# Designing an antibody against a WYL domain-containing protein

Target, a WYL domain-containing protein from the Patescibacteria group: MYHNIHEPITVAGIYEHGRFRPIKFRWQQQLFTITQICSVHDFRDGSIHKRRFSVMAKDTVYLLEFNRQQEHWFLEELWVES

Starting antibody Fv, with heavy and light chains each numbered sequentially: VH: EVQLQESGPGLAKPSQTLSLTCSVTGSSVTSRHWNWIRKFPGNKLEYMGYISYSGNAYYNPSLKSQISITRDTSKNHYYLQLNSVTTEDTATYYCARNSRRSFQPKVWGTGTTVTVSS VL: DIVLTQSPASLPVSLGQRATISCRASKSVSYSDINFIHWYQQKPGQPPKPLIYLASKLFSGVPARFSGSGSGTDFTLNIHPVEEEDAATYYCQHSYGPLPTFGGGTKLEIK

A model of the two together, with the target as the first chain:
């Protein structure tokens, strides 16, 4: 089941081959370790370039969004296996 | 158990609009991304597009002027519309739901064959 | 658009031997060493069946004789040992970027 969240988060990761790979994120004072990146999509919201990562942590899929101009992260959605 | 079933006219004439339905059971069309893919007689597959959980559609650029993907959340159906078909649109049409883990078509319908001829 | 080129188009193979199917992408389909290539098996009269995701990970219930490898632009599907039930058409597919595309297919035939 998908849930719309739209909340700011903190993301940690490494730069690897000129690309940022998210490794962990914090949401509501809880730390989540990313076990798999399921998809990566670049898109534009008007003039703003954004990148979305669908990631798995604790058997839940999270949609993380990076604003490439303002350099901040949001948790957009999560999906819980029924 | 998730099941997808395509339905369509079987036969269409050139210049007509092709309309196909994917009937979904065991999963909500509002909870996933839902794809249309077709297989041509030579066994080539073409990814046509998808409709997101929020109802936004995304299309193969080669089809963008002809294609529309929509849904009916009350019937739990989603649809393919392809305008101005030609004999080159003869294919078996599949609907498919993405995998949660890899974001790729995983659960497929059985397919419906459409022949476009005069 | 990213074009996937499969080779060979037709692959005759004897039972018990190794089949190797190649998929080459026109651009890299990798992000941070994650390879967005997937493999399907399709038998006549059936929809495509997922075999491998993210280049090398097997779907549940897929036999261990199937394996995938590669990175960047060059990927392979291996079947060893080939069994009679493996006669099918195999497709690669990428999910890198906004719209996936499929390879042209490889028809595996048992001699």
């Amino acid at each position: 089941m998908y849930h719309n969240i739209h909340e700011p988060i903190t993301v940690a990761g490494i730069y690897e081959h000129g690309r940022f790979r998210p490794i962990k994120f914090r949401w509501q004072q809880q730390l989540f370790t990313i076990t798999q990146i399921c998809s990566v999509h670049d898109f534009r919201d008007g003039s703003i370039h954004k990148r979305r990562f669908s990631v798995m942590a604790k058997d839940t899929v999270y949609l993380l969004e990076f604003n490439r101009q303002q350099e901040h992260w949001f948790l957009e959605e999560l999906w819980v296996e029924s | 158990e998730v099941q997808l079933q395509e339905s369509g006219p079987g036969l269409a004439k050139p210049s007509q609009t092709l309309s196909l339905t994917c009937s979904v059971t065991g999963s909500s069309v509002t909870s996933r991304h839902w794809n249309w893919i077709r297989k041509f007689p030579g066994n080539k597959l073409e990814y046509m597009g998808y409709i997101s959980y929020s109802g936004n559609a995304y299309y193969n650029p080669s089809l963008k002027s002809q294609i529309s993907i929509t849904r009916d959340t009350s019937k739990n159906h989603y649809y393919l519309q392809l305008n101005s078909v030609t004999t080159e649109d003869t294919a078996t049409y599949y609907c498919a739901r993405n995998s949660r883990r890899s974001f790729q078509p995983k659960v497929w319908g059985t397919g419906t064959t459409v022949t476009v001829s005069s | 658009d990213i074009v996937l080129t499969q080779s060979p188009a037709s692959l005759p193979v004897s039972l018990g031997q190794r089949a190797t199917i190649s998929c080459r992408a026109s651009k890299s389909v990798s992000y941070s060493d994650i390879n967005f290539i997937h493999w399907y098996q399709q038998k006549p009269g059936q929809p495509p069946k997922p075999l491998i995701y993210l280049a090398s990970k097997l779907f549940s219930g897929v036999p261990a004789r199937f394996s995938g490898s590669g990175s960047g632009t060059d990927f392979t599907l291996n079947i060893h040992p080939v069994e009679e039930e493996d006669a099918a058409t195999y497709y690669c597919q990428h999910s890198y970027g906004p719209l996936p595309t499929f390879g042209g297919g490889t028809k595996l035939e048992i001699k």

All structures and outcomes here come from computer predictions, not from laboratory measurements.

## Trial 1

Were the light chain to carry p.Ser32Arg, how would it fare against the starting design? Likely far worse.

Light Ser32, in CDR-L1, rests against target Arg21. With arginine there, the complex cannot be modelled reliably. A long, positive side chain may crowd and repel Arg21. The starting sequence remains the working design.

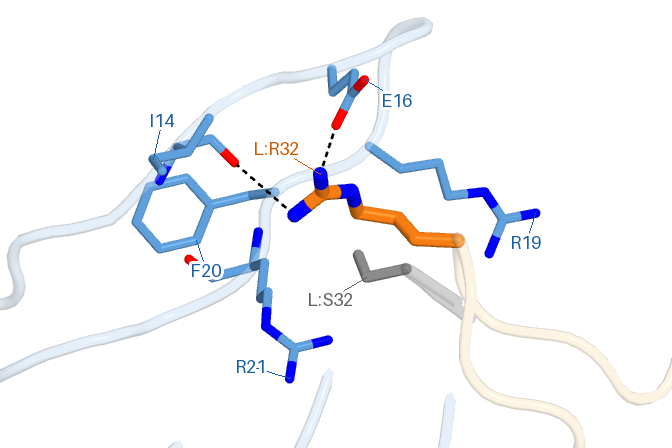
Light p.Ser32Arg near target Glu16, Arg19 and Arg21, with the old side chain gray, the new one orange and target residues blue. The close-ups each come from a single predicted structure, whose polar contacts are dashed; the text counts only contacts that most of the models share.

## Trial 2

What is the predicted binding outcome of light p.Tyr31Phe? A large reduction.

This CDR-L1 tyrosine nestles among target Arg19, Phe20, Val40, Arg51 and Phe53, hydrogen bonding to Arg51 and the Phe20 backbone. Phenylalanine keeps the ring but lacks the hydroxyl, and no dependable binding geometry emerges. The hydroxyl's bonds probably anchor the loop, and the tyrosine stays.

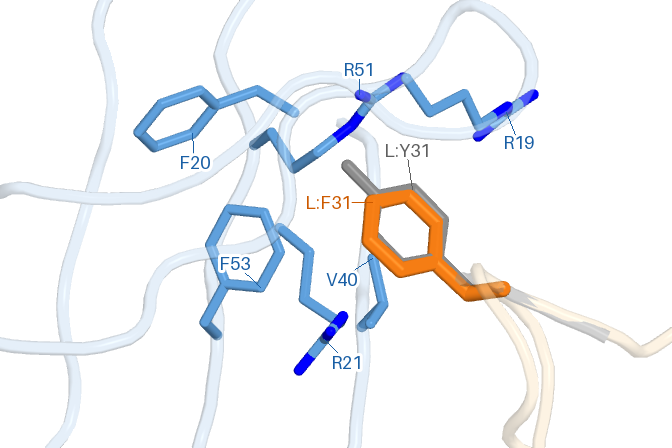
Light p.Tyr31Phe among target Arg19, Phe20, Val40, Arg51 and Phe53.

## Trial 3

Does heavy p.Arg100Gln + light p.Ser32Ala + light p.Tyr96Leu weaken or strengthen binding? It is predicted to weaken it.

Heavy Arg100, in CDR-H3, lies against target Trp79, forms a salt bridge with Glu81 and hydrogen bonds to the Asp59 backbone. Light Ser32 touches target Arg21, and light Tyr96, in CDR-L3, hydrogen bonds to target Arg19. The replacements remove a charge and two hydroxyls, and the antibody's placement becomes uncertain. No single one can be blamed, and none is kept.

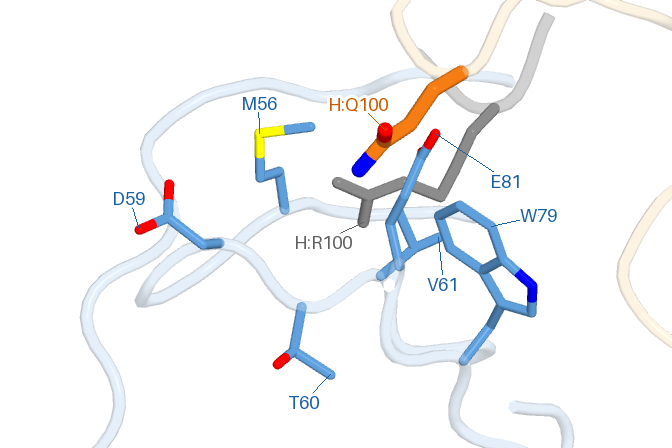
Heavy p.Arg100Gln near target Asp59, Val61, Trp79 and Glu81.

## Trial 4

Is the heavy p.Ala57Thr variant expected to bind worse than the working design? No, they are comparable.

Neither alanine nor threonine at this CDR-H2 position makes lasting contact with the target, so the added hydroxyl and methyl seem to have nothing to engage. Alanine stays.

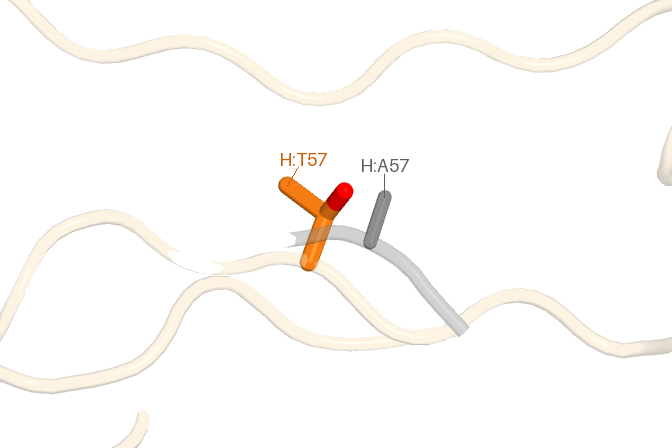
Heavy p.Ala57Thr, with no target residue close enough to draw.

## Trial 5

How would a design carrying heavy p.Arg32Trp + light p.Tyr31Asp + light p.Ile34Trp fare? Likely far worse than the working design.

Heavy Arg32, in CDR-H1, leans on target Trp79, and light Ile34, in CDR-L1, meets target Ile37. Both become bulky tryptophans, while light Tyr31 gives up its ring and hydroxyl for a short acid. The resulting complex is too uncertain to interpret. Given trial 2, losing Tyr31 could be enough, so the tryptophans cannot be judged separately. All three are dropped.

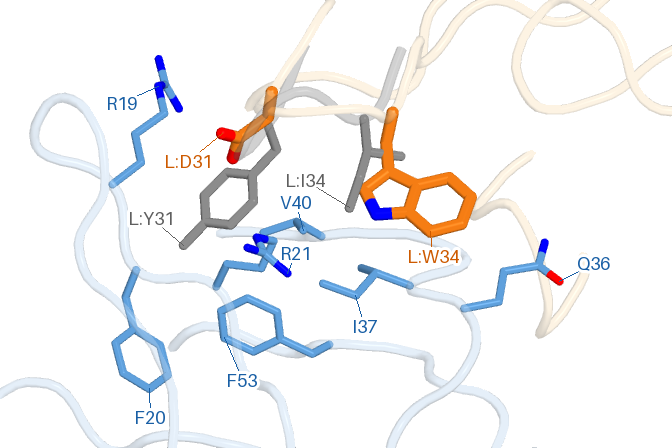
Light p.Tyr31Asp + p.Ile34Trp near target Arg19, Phe20, Ile37, Val40 and Phe53.

## Trial 6

What does heavy p.Tyr58Phe + heavy p.Arg100Pro + light p.Pro98Phe do to predicted binding? It brings a large improvement.

Heavy position 58, in CDR-H2, has no persistent target contact with either ring. Heavy Pro100 trades arginine's salt bridge and hydrogen bond for packing against target Tyr2 and Val61, while still touching Trp79. In CDR-L3, light Pro98 only grazes target His41, whereas Phe98 lies against His41 and Phe43.

Elsewhere, heavy Tyr53 gains a hydrogen bond to target Asn4, and heavy Arg101 now reaches target Trp79 and bonds to the Asp59 backbone. Proline may shape CDR-H3 to suit this largely hydrophobic patch, but the gain belongs to the group. All three enter the working design.

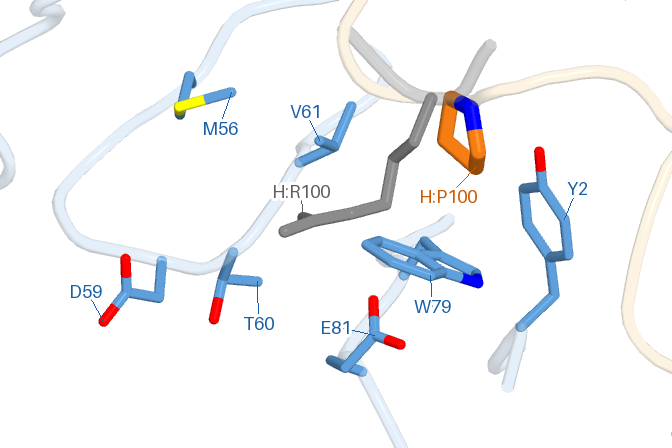
Heavy p.Arg100Pro near target Tyr2, Asp59, Val61, Trp79 and Glu81.

## Trial 7

Does light p.Ser30Gln weaken or strengthen binding? Neither; the prediction holds steady.

Light Ser30, in CDR-L1, just brushes target Arg19, and glutamine finds no regular partner. Nearby, light Ser32 picks up a hydrogen bond to target Glu16, with no evident net benefit. Ser30 is retained.

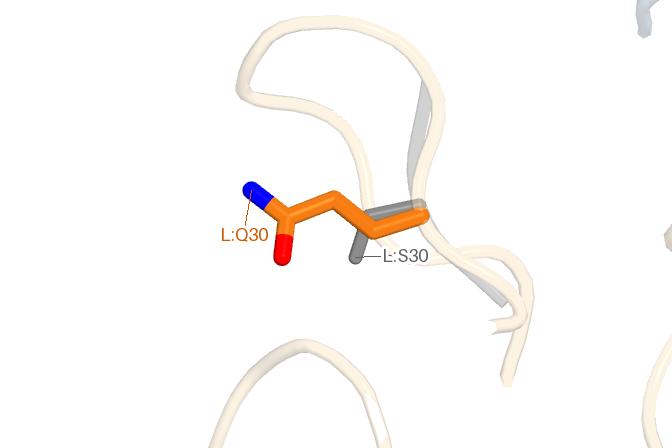
Light p.Ser30Gln, with no target residue within drawing range.

## Trial 8

Is the light p.Tyr53Arg variant predicted to bind worse than the working design? Yes, far worse.

This framework position only skims target Gln36, before and after. The visible loss is elsewhere: heavy Arg101 lets go of target Trp79 and the Asp59 backbone. The aromatic ring may help support CDR-H3, or the new positive charge may disturb Arg101. Tyrosine stays.

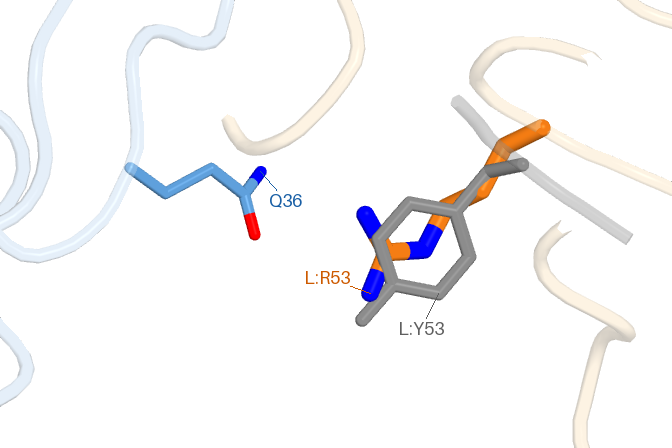
Light p.Tyr53Arg beside target Gln36.

## Trial 9

Were the light chain to carry p.Ala55Asn, how would it fare? Likely better than the working design.

Neither residue at this CDR-L2 position holds a contact with the target, so the contacts do not explain the gain. Asn55 is carried forward.

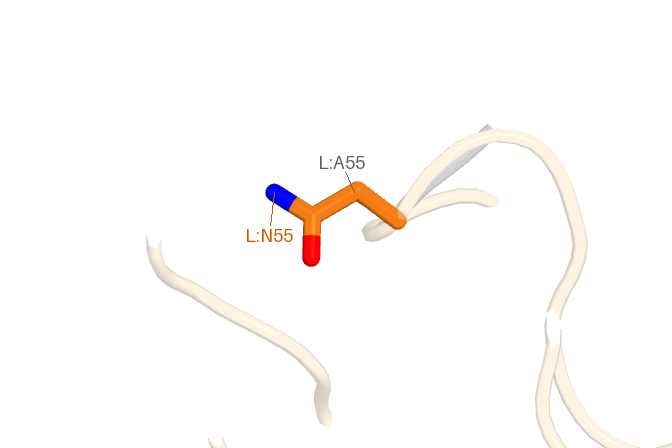
Light p.Ala55Asn, with no target residue near enough to show.

## Trial 10

What is the modelled binding outcome of heavy p.Tyr53Trp? A reduction.

Heavy Tyr53, in CDR-H2, sits against target Tyr2 and Glu77 and hydrogen bonds to Asn4 and Glu77. Tryptophan touches all three and keeps the Glu77 bond, but loses the one to Asn4. Heavy His33 gains a bond to target Tyr2, while heavy Arg101 slips off target Trp79. Tyrosine's smaller ring and its hydroxyl, which can both donate and accept hydrogen bonds, seem the better match and are kept.

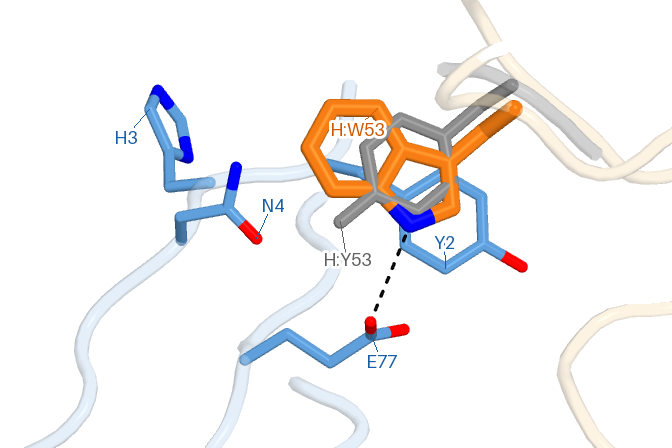
Heavy p.Tyr53Trp among target Tyr2, His3, Asn4 and Glu77.

## Trial 11

Does light p.Phe98Pro weaken or strengthen predicted binding? Neither; it stays about level.

Restoring the original proline removes the ring's contacts with target His41, Asp42 and Phe43. Heavy Phe103 and the light Gly97 backbone also lose their hold on target His41. These contacts appear dispensable here, which suggests that the gain in trial 6 rests mainly on the heavy-chain pair. The working design keeps Phe98.

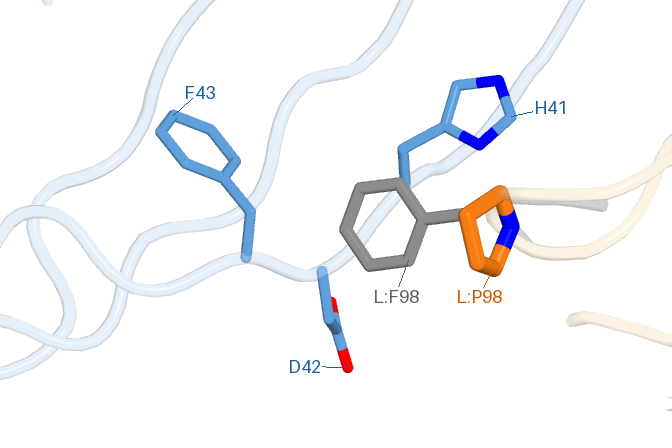
Light p.Phe98Pro beside target His41, Asp42 and Phe43.

## Trial 12

Is the heavy p.Arg32Tyr variant expected to bind worse than the working design? No, it is predicted to bind better.

By now, heavy Arg32 both touches target Trp79 and forms a salt bridge with Glu81. Tyrosine keeps only the Trp79 contact, and light Phe98 loses touch with target Phe43. An uncharged side chain against the tryptophan may be worth more than the salt bridge. Tyr32 joins the working design.

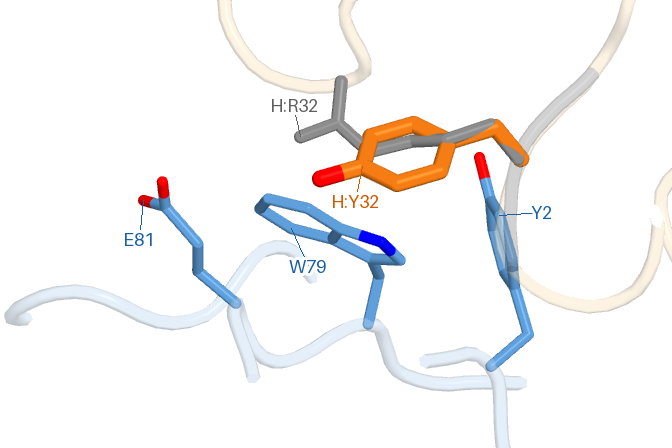
Heavy p.Arg32Tyr near target Tyr2, Trp79 and Glu81.

## Trial 13

How would the antibody fare with light p.Gly97Ser? Likely on par with the working design.

Light Gly97, in CDR-L3, makes glancing contact with target Val40 and His41, and serine merely brushes His41. The light Ser95 backbone gains a hydrogen bond to target His41, but serine at 97 seems to add little grip of its own. It is not adopted.

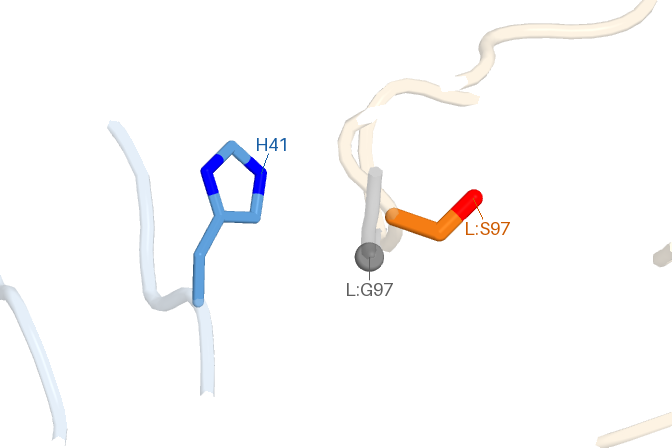
Light p.Gly97Ser beside target His41.

## Trial 14

What is the predicted effect of heavy p.Tyr32Val on binding? No meaningful shift.

Valine rests against target Trp79 just as tyrosine does. An aromatic ring therefore seems unnecessary, and the gain in trial 12 may reflect replacing a flexible, charged residue with a neutral packing partner. Tyr32 remains.

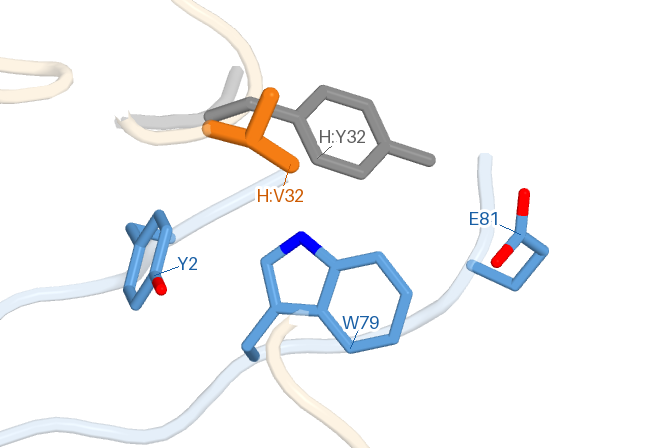
Heavy p.Tyr32Val near target Tyr2, Trp79 and Glu81.

## Trial 15

Does heavy p.Ser31Thr weaken or strengthen binding? In the prediction, it does neither.

Heavy Ser31, in CDR-H1, hydrogen bonds through its backbone to target Trp79. Threonine, larger by a methyl group, loses that bond and touches target Met1 instead. The exchange looks roughly even, and serine stays.

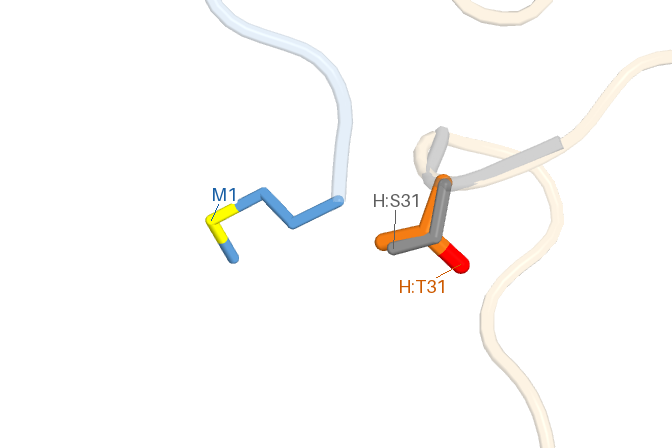
Heavy p.Ser31Thr beside target Met1.

## Trial 16

Is the light p.Gly97Gln variant modelled to bind worse than the working design? No, it comes out better.

Where glycine only grazes the target, glutamine lies along His41 and Asp42, hydrogen bonds to the Asp42 backbone and forms a backbone-to-backbone bond with Val40. Its longer polar side chain probably reaches this target strand in a way that serine's cannot. Gln97 enters the working design.

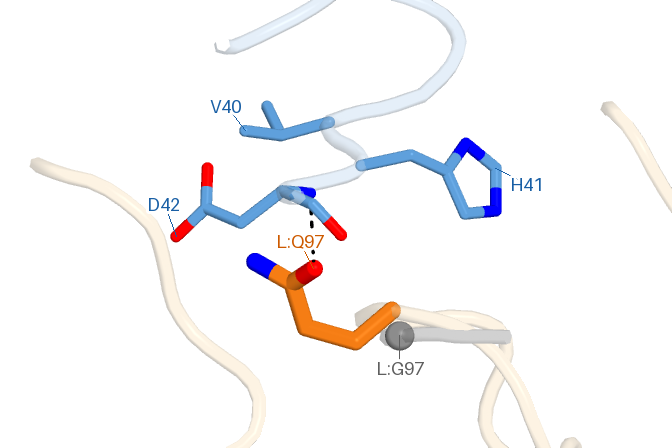
Light p.Gly97Gln along target Val40, His41 and Asp42.

## Trial 17

Were the light chain to carry p.Tyr53Phe, how would it compare with the working design? Predicted binding is about the same.

Both rings make only marginal contact with target Gln36. Together with trial 8, this suggests that the position benefits from an uncharged ring and can spare the hydroxyl, unlike light Tyr31. Tyrosine is retained.

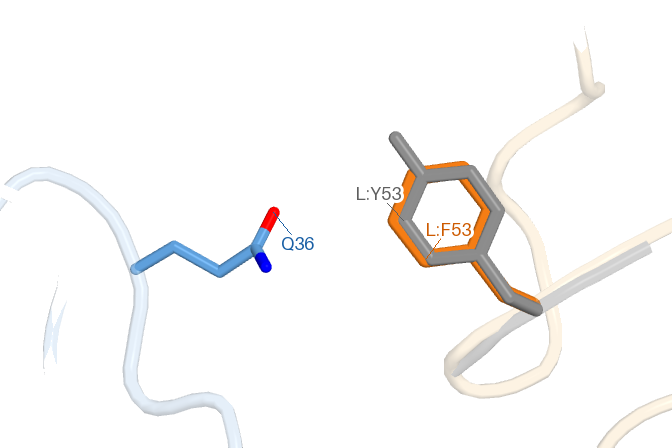
Light p.Tyr53Phe beside target Gln36.

## The best design and what the target wants

The best design comes from trial 16 and carries heavy p.Arg32Tyr + p.Tyr58Phe + p.Arg100Pro and light p.Ala55Asn + p.Gly97Gln + p.Pro98Phe. Its interface is modelled with confidence, and it is predicted to bind far better than the starting design.

Its sequences are: VH: EVQLQESGPGLAKPSQTLSLTCSVTGSSVTSYHWNWIRKFPGNKLEYMGYISYSGNAFYNPSLKSQISITRDTSKNHYYLQLNSVTTEDTATYYCARNSPRSFQPKVWGTGTTVTVSS VL: DIVLTQSPASLPVSLGQRATISCRASKSVSYSDINFIHWYQQKPGQPPKPLIYLNSKLFSGVPARFSGSGSGTDFTLNIHPVEEEDAATYYCQHSYQFLPTFGGGTKLEIK

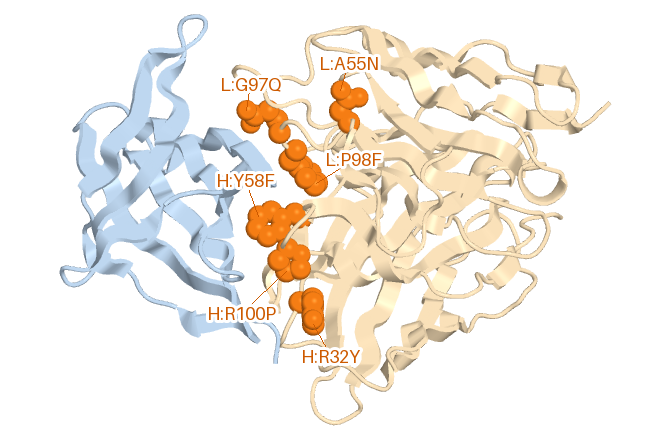
The final complex, with the target pale blue, the antibody pale orange and side chains that differ from the start as orange spheres.

On the light chain, the predictions favor tyrosine at 31, with both ring and hydroxyl, in the site formed by target Arg19, Phe20, Val40, Arg51 and Phe53. Light Ile34 and Phe36 add hydrophobic contact along target Ile37 to Val40, and light Tyr96 bonds to target Arg19, though none is tested alone. Glutamine is favored at light 97, where it reaches the target backbone. Asparagine at light 55 also helps, for reasons the contacts do not reveal.

On the heavy chain, the predictions favor neutral packing around target Trp79: tyrosine or valine at 32, and proline at 100, whose benefit is seen only alongside heavy Phe58. Heavy Arg101 supplies the salt bridge to target Glu81 in the best design, and heavy Tyr53 suits target Asn4 and Glu77.

The predictions argue against removing the hydroxyl of light Tyr31, placing arginine at light 32 beside target Arg21, exchanging the ring at light 53 for arginine, and enlarging heavy Tyr53 to tryptophan. The replacements tried singly at heavy 31 and 57 and light 30 and 98 make little predicted difference.